The target is a DUF2845 domain-containing protein: MRSALLIGLTVVAATVAGPAHADGMRCGSRLVRDGDARAEVRAFCGEPADVQTRTILRRPTYTVGGRIFYSGDGLIEIPVETWTYNFGPNKLMRRVRFIDGIVEEVETLGYGYNDPQRGSYAGR

The starting binder is a nanobody (VHH): QLQLVESGGGLVQAGGSLRLSCTASGSTYVMGWFRQGPGKEREFVASINVGSGRTYYVDSVKGRFTISRDNAKNTLYLQMNSLKSEDTAVYYCAAVTDRYGNEYAHWGKGTRVTVSS

Folding the sequences together gives this model.
């Protein structure tokens, strides 16, 4: 059987100046790329092999007519999650970084590994 | 169809060096080297992400092997120093041609490296 948000809260995009061809990730017939929602990635790709979670502090913003404004003076905690996917041996591993539940970056890693405790891998 | 052609294999004494080359006939997204020793499963050796230049190595070759790429020649290299008998294998060049792809879908025919003690 696999990326939103809204409430007037905008996370400044990561400073990673990737090429025009940002990395993505295939899970079965579905593709994952920047802008996808965390729930979609989980639905399409299943459980990651590793999850790392941290927070960053940001001053929230909103956009009106293409202009960016601060919605307040206080800082809010923005969750940053990094999910590592192992697609098995002889395949690339991928790491997906989420800022506030939205894919910010898909990073291409090295070779995957055999996980005898799993009957299947993500994207199968 | 993408073609990958390896060269540079041969017989070398332990402690010696070899440089493998792999020329690709078209665009690649990730290129890598795998090896298969006698009676063993094929294993990952090293890879390079063509766009970013980021490299990855299996632990057993770190500090001894260096992967690199000449973008103008569309050629992948593996510099192998301080060779050990355990490095004896057929070395395969492999590539991923799709930024979404998770598989090395294109493989060369391999080049044999024999390290004598």
């Amino acid at each position: 059987m696999r990326s939103a948000l809204l409430i007037g809260l905008t996370v400044v995009a990561a400073t990673v100046a990737g090429p025009a061809h940002a990395d993505g990730m295939r899970c079965g017939s579905r593709l994952v790329r920047d802008g996808d929602a965390r729930a979609e990635v989980r639905a399409f790709c299943g459980e990651p092999a590793d999850v790392q979670t941290r927070t960053i502090l940001r001053r929230p913003t909103y956009t009106v007519g293409g202009r960016i404004f601060y919605s307040g003076d206080g800082l809010i905690e923005i969750p940053v999650e990094t999910w590592t996917y192992n697609f098995g041996p002889n395949k690339l591993m991928r790491r997906v970084r989420f800022i506030d539940g939205i894919v910010e970056e898909v990073e291409t890693l090295g070779y995957g590994y055999n996980d005898p405790q799993r009957g299947s891998y993500a994207g199968r | 169809q993408l073609q990958l052609v390896e060269s540079g294999g041969g017989l070398v004494q332990a402690g010696g060096s070899l440089r493998l080359s792999c020329t690709a006939s078209g665009s690649t997204y990730v290129m890598g080297w795998f090896r298969q020793g006698p009676g063993k499963e094929r294993e990952f050796v090293a890879s390079i992400n063509v766009g970013s230049g980021r490299t990855y190595y299996v632990d057993s070759v770190k500090g001894r092997f260096t992967i690199s790429r000449d973008n103008a020649k569309n050629t992948l290299y593996l510099q192998m120093n301080s060779l050990k008998s355990e490095d004896t294998a057929v070395y395969y060049c492999a590539a991923v041609t799709d930024r979404y792809g998770n598989e090395y879908a294109h493989w060369g025919k391999g080049t044999r490296v024999t390290v004598s003690s």

Residues are numbered sequentially along each chain, without an antibody scheme. The site spans strands and loops of the target, mixing hydrophobic side chains (Leu31, Phe87, Leu92, Leu109, Tyr111) with charged ones (Arg26, Lys91, Arg94, Glu107). In the starting complex, binder residues 99 to 104, part of CDR3, form backbone hydrogen bonds with target Gly24, Arg26 and Leu92. Binder Asn49, Arg54 and Tyr56 meet the target between Glu107 and Gly110.

All structures and binding effects described here are computed predictions, and none is an experimental measurement. Each variant carries substitutions in the binder and is compared with the reference, the best design up to that point.

The first variant combines Arg99Leu and Glu103Asp. Arg99 touches and hydrogen-bonds to target Ala22 while its backbone binds Gly24 and Arg94, and Glu103 forms a salt bridge with target Lys91. The modelled interaction gets weaker, so the starting design remains the reference. No reliable pose emerges. Leucine cannot make a side-chain hydrogen bond and aspartate has a shorter reach, but the two effects cannot be separated.

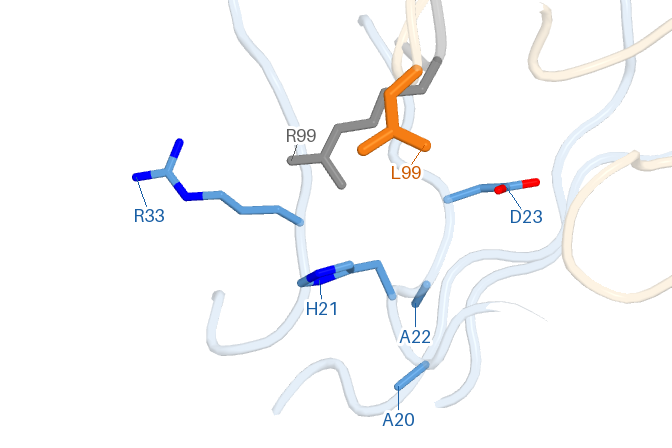
Arg99Leu is shown with the old side chain in gray, the new one in orange, and target residues including Ala22, Asp23 and Arg33 in blue. In every panel, a dashed line is a polar contact in that particular model; the text counts only contacts that most of the models share.

Tyr56Trp is next paired with Arg99Gln. Tyr56 hydrogen-bonds to the backbone of target Thr108 and rests against Leu109 and Gly110, while Arg99 holds the contacts just described. The modelled interaction gets stronger, and this variant becomes the reference. Trp56 gives up the hydrogen bond but lies across target Thr108, Leu109 and Gly110. Gln99 keeps the arginine's hydrogen bonds, though not its packing against Ala22. Elsewhere, binder Tyr29 gains hydrogen bonds to target Arg94 and Thr108, and binder Asn49 loses contact with Thr108. The benefit may come from the broader ring, from removing a positive charge near the target's arginines, or from both.

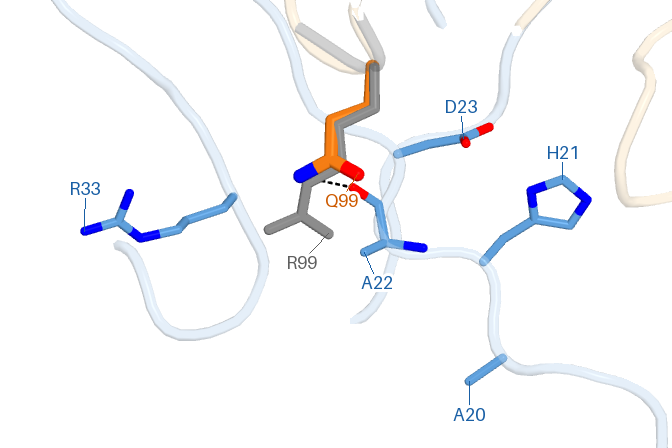
Arg99Gln is shown beside target His21, Ala22, Asp23 and Arg33.

Tyr29Asp and Tyr100Trp replace two interface tyrosines. Tyr29 hydrogen-bonds to target Asp23, Arg94 and Thr108. Tyr100 contacts target Gly24, Leu31 and Arg33 and pairs its backbone with that of Arg26. The modelled interaction becomes much weaker, and the binder cannot be placed with confidence. An aspartate at position 29 could repel target Asp23, and tryptophan may be too bulky for position 100.

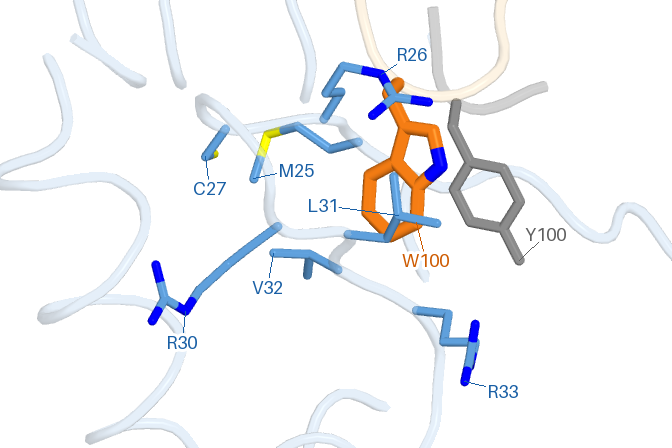
Tyr100Trp is laid onto the reference pose, near target Arg26, Leu31 and Arg33.

Ser47Met and Gly51Glu alter a serine that only grazes target Gly110 and a glycine with no consistent target contact. The result is a weaker modelled interaction with an uncertain pose. The old contacts do not explain this, although both substitutions add bulk where there may be little room.

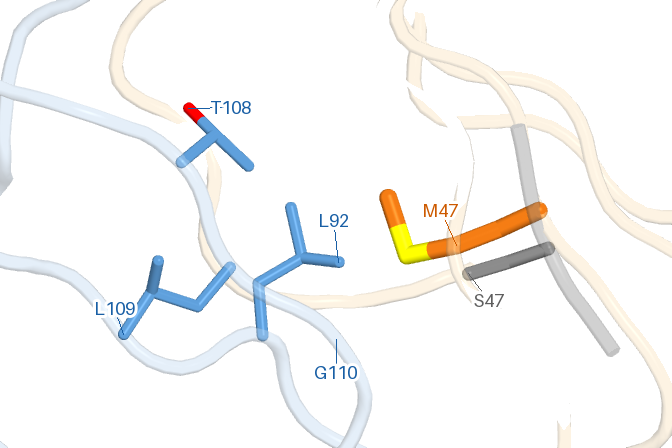
Ser47Met is shown with target Leu92, Thr108, Leu109 and Gly110.

Within CDR3, Asp98Ile accompanies Gly101Glu. Asp98 makes marginal contact with target Arg26, and the backbone of Gly101 hydrogen-bonds to target Arg94. This pair leaves the modelled interaction far weaker, with no dependable geometry to inspect. One possibility is that the new side chains disturb the loop shape that presents the binder's backbone to the target.

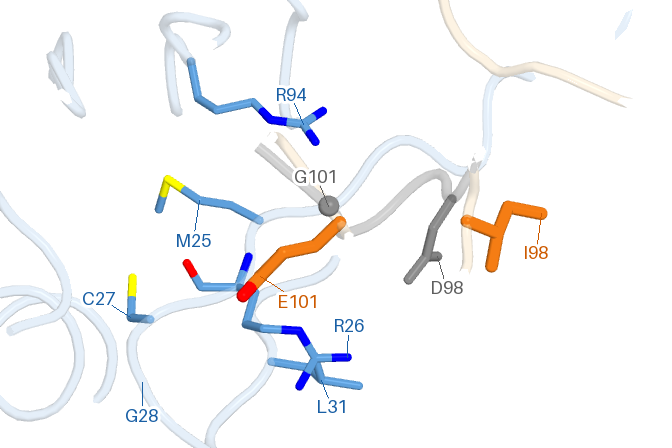
Gly101Glu and Asp98Ile are laid onto the reference pose, near target Arg26, Leu31 and Arg94.

Another variant carries Ser52Arg and Tyr104Trp. Ser52 has no persistent partner on the target, whereas Tyr104 lies against target Lys91 and Leu92 and hydrogen-bonds to the backbone of Gly110. The modelled interaction weakens sharply, and the pose is unresolved. Tryptophan lacks the tyrosine hydroxyl, which may matter here, but the added arginine could also be responsible.

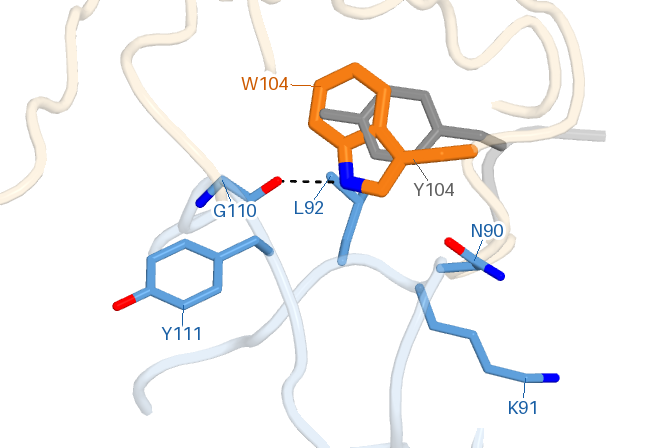
Tyr104Trp is shown among target Lys91, Leu92, Gly110 and Tyr111.

Glu103Asp and Tyr104His change neighbors that both touch target Lys91, the first through a salt bridge and the second through packing. The modelled interaction is much weaker than that of the reference. New contacts cannot be assigned, but the smaller histidine ring plausibly fails to cover target Leu92 while also reaching Gly110.

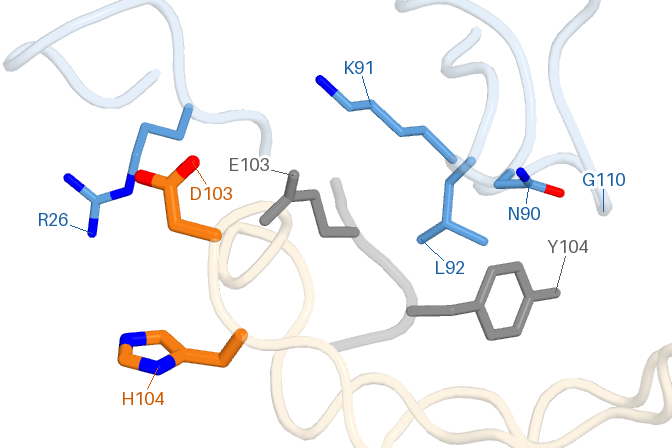
Tyr104His and Glu103Asp are laid onto the reference pose, near target Asn90, Lys91, Leu92 and Gly110.

Tyr100Gln and Tyr104Met exchange the rings lying on target Leu31 and Leu92, respectively, for flexible side chains. A far weaker modelled interaction follows, without a trustworthy pose. Neither replacement offers a flat aromatic face, which these leucine surfaces may favor.

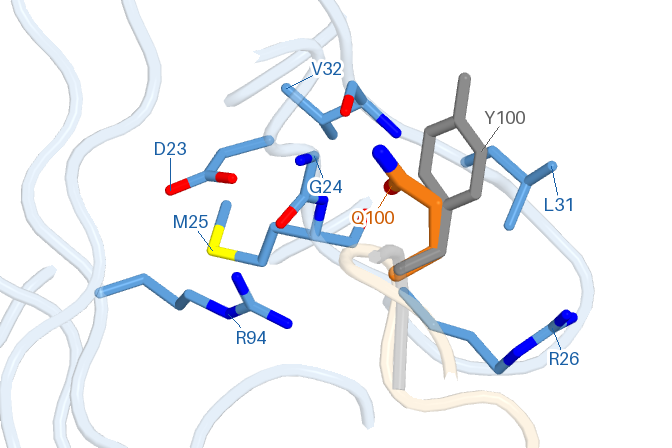
Tyr100Gln is laid onto the reference pose, beside target Gly24, Arg26 and Leu31.

Tyr29Pro is combined with Tyr104Ser. Both tyrosines mix packing with hydrogen bonding, Tyr29 around target Asp23 and Tyr104 around target Leu92 and Gly110. The modelled interaction gets much weaker, and the prediction settles on no clear arrangement. Proline has no hydrogen-bonding side chain and constrains the backbone, while serine is probably too short to replace the contacts of Tyr104.

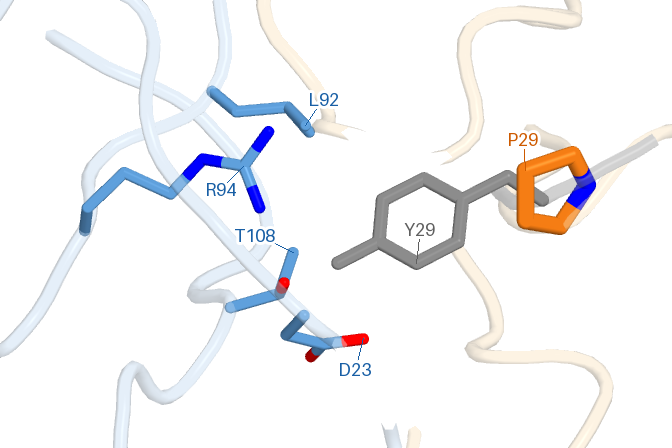
Tyr29Pro is laid onto the reference pose, near target Asp23, Leu92, Arg94 and Thr108.

Arg54His and Tyr100Thr affect separate parts of the interface. Arg54 forms a salt bridge with target Glu107, and Tyr100 covers target Gly24, Leu31 and Arg33. Together they greatly weaken the modelled interaction, leaving the binder's placement in doubt. Histidine is shorter than arginine and mostly neutral, and threonine offers less surface than tyrosine, so either contact could suffer.

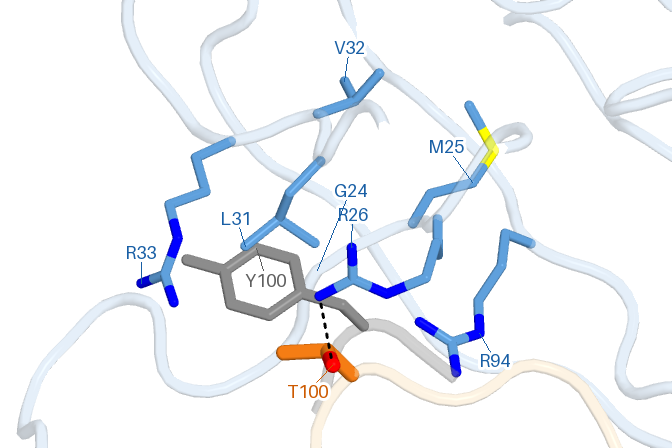
Tyr100Thr is shown with target Gly24, Arg26, Leu31 and Arg33.

Gly101Asp is paired with Glu103Asp. Gly101 contacts the target only through its backbone hydrogen bond to Arg94, and Glu103 pairs with target Lys91. The modelled interaction gets much stronger, making this variant the new reference. Asp101 keeps the backbone bond and adds a salt bridge to target Arg26, while Asp103 retains the bridge to Lys91. Binder Tyr104 and Trp107 gain packing against target Asn90, although Tyr29 loses its bond to target Arg94 and Trp56 its contact with target Thr108.

The new salt bridge is a plausible source of the gain, especially as Glu103Asp also occurs in two variants predicted to be weaker, but neither substitution is tested alone. The earlier result with Gly101Glu suggests that an acid at this position does not suffice: its length may matter, or Asp98Ile may mask a benefit in that variant.

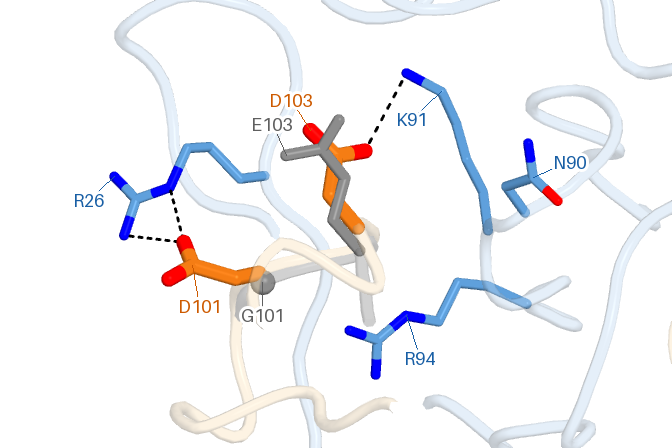
Gly101Asp and Glu103Asp are shown with target Arg26, Asn90, Lys91 and Arg94.

On this reference, Asn102Arg is combined with the reversion Asp103Glu. Asn102 touches target Phe87 and hydrogen-bonds to Arg94 and the backbones of Arg26 and Leu92, while Asp103 pairs with target Lys91. The modelled interaction becomes far weaker. Glu103 keeps the salt bridge, and Arg102 retains most of the asparagine's contacts and reaches target Gly123, but it loses the bond to Arg94. Binder Gln99 also loses its backbone pairing with target Gly24, and binder Arg54 comes close to the like charge of target Arg95. A long, positive side chain among the target's arginines may push the loop out of place.

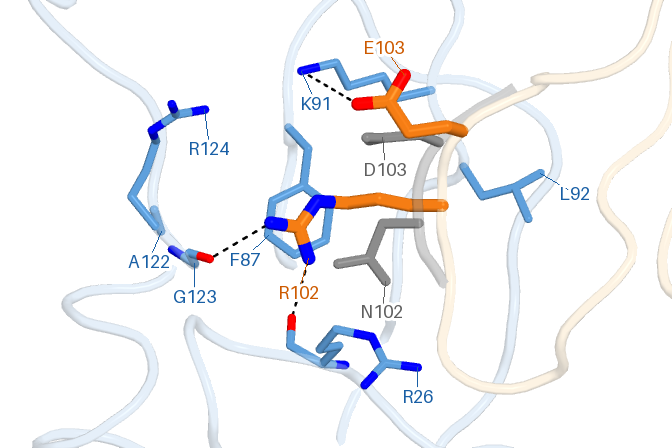
Asn102Arg and Asp103Glu are shown with target Arg26, Phe87, Lys91, Leu92 and Gly123.

The next substitutions are Tyr100Asp and Tyr104Leu. In the current reference, Tyr100 rests on target Gly24 and Leu31, and Tyr104 spans target Asn90 to Leu92, with hydrogen bonds to the backbones of Asn90 and Gly110. The modelled interaction is much weaker, and no credible pose is obtained. Aspartate is likely a poor partner for Leu31, and leucine, though hydrophobic, cannot supply the tyrosine's side-chain hydrogen bond.

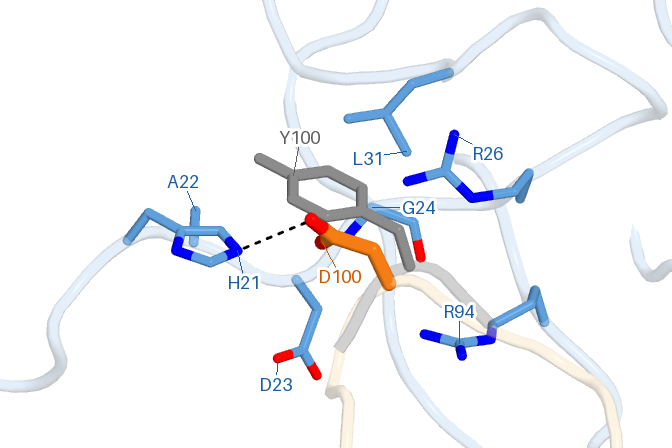
Tyr100Asp is shown near target Asp23, Gly24, Arg26 and Leu31.

Tyr100Glu and Tyr104Ala replace the same rings over target Leu31 and Leu92. Again the modelled interaction weakens greatly. Glu100 keeps the backbone bond to target Arg26 and the contact with Leu31, and adds a salt bridge to Arg26, but it no longer touches Gly24. Ala104 contacts only target Tyr111, and binder Ser47 loses a hydrogen bond to target Gly110. The added charge pair apparently cannot make up for the lost packing and hydrogen bonds.

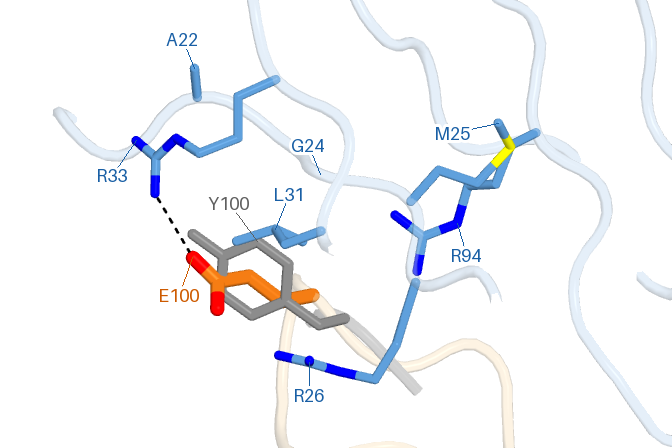
Tyr100Glu is shown with target Gly24, Arg26, Leu31 and Arg94.

Tyr100Glu is also combined with the reversion Trp56Tyr. Trp56 covers target Leu109, Gly110 and Tyr111, while Tyr100 sits on target Gly24 and Leu31. This variant has a far weaker modelled interaction and no well-defined pose. Keeping Tyr104 is therefore not enough here, and the smaller aromatic surface at either substituted position could account for the loss.

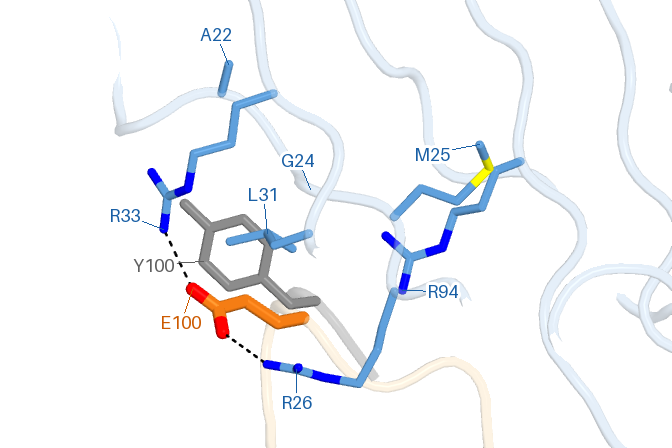
Tyr100Glu is shown beside target Ala22, Arg26, Leu31 and Arg33.

Asp101Val and Asn102Leu make the center of the loop hydrophobic. Both original residues make polar contacts with target Arg26 and Arg94, and Asn102 also meets Phe87 and Leu92. The modelled interaction gets much weaker. The binder adopts a different pose, in which Val101 has no stable contact and Leu102 lies against target Arg58 and Pro60, its backbone bonded to Thr61. The move suggests that the polar pair helps hold the loop at the original site.

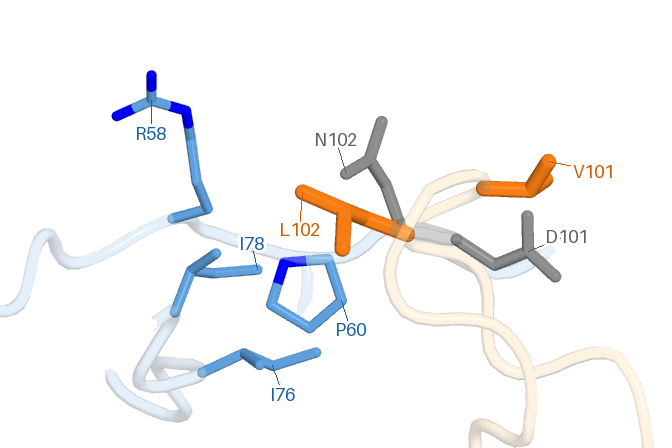
Asn102Leu and Asp101Val are shown near target Arg58, Pro60, Ile76 and Ile78, with the reference binder laid onto the new pose.

Tyr29Asn and Tyr100His introduce smaller polar side chains. Tyr29 now packs against and hydrogen-bonds to target Asp23 and Thr108, and Tyr100 contacts target Gly24, Arg26 and Leu31. The outcome is a much weaker modelled interaction, with a pose too uncertain to interpret. Both replacements can form hydrogen bonds, so the shortfall may lie in reach or packing area.

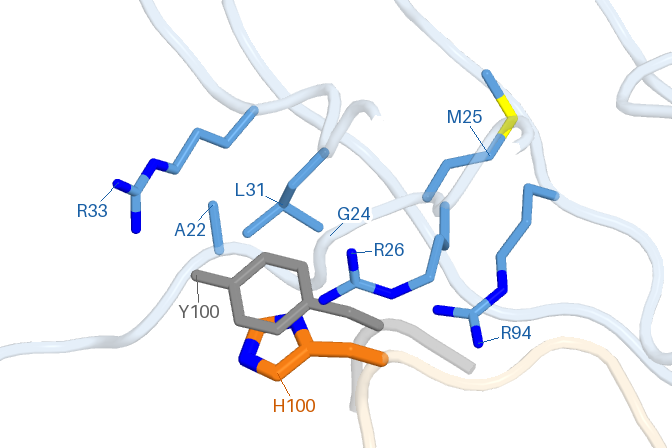
Tyr100His is shown with target Gly24, Arg26, Leu31 and Arg33.

The best design overall carries Tyr56Trp, Arg99Gln, Gly101Asp and Glu103Asp: QLQLVESGGGLVQAGGSLRLSCTASGSTYVMGWFRQGPGKEREFVASINVGSGRTWYVDSVKGRFTISRDNAKNTLYLQMNSLKSEDTAVYYCAAVTDQYDNDYAHWGKGTRVTVSS

Its modelled interaction is much stronger than that of the starting design, and its interface is predicted with moderate confidence.

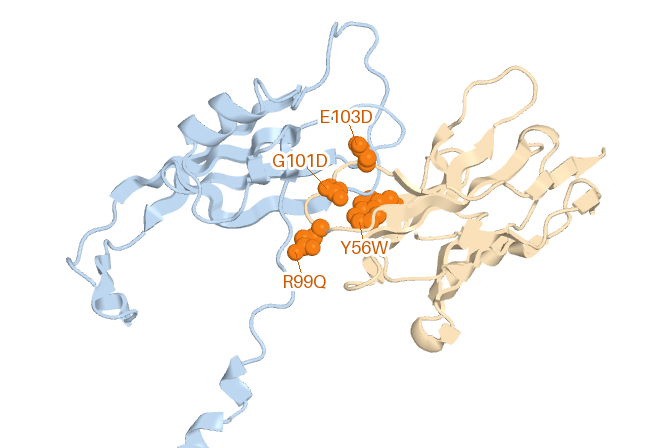
The whole final complex is shown with the target in pale blue, the binder in pale orange, and the side chains that differ from the start as orange spheres.

The predictions favor a binder whose CDR3 pairs its backbone with target Gly24, Arg26, Asn90 and Leu92 and complements the basic residues around them. In the preferred loop, position 99 is neutral and polar, short acids at 101 and 103 meet target Arg26 and Lys91, and Asn102 hydrogen-bonds to target Arg94. Tyrosines at 100 and 104 flank this polar center and cover target Leu31 and Leu92. Outside the loop, the favored binder places a broad aromatic side chain at 56 over target Leu109 to Tyr111, a tyrosine at 29 against target Asp23 and Thr108, and an arginine at 54 opposite target Glu107.

The predictions disfavor replacing binder Tyr29, Tyr100 or Tyr104, even with other aromatic rings at the latter two. They also argue against arginine at 102, a hydrophobic pair at 101 and 102, and added bulk at 47 and 51. Because every variant changes two residues, these preferences are better supported for the combinations than for any single position.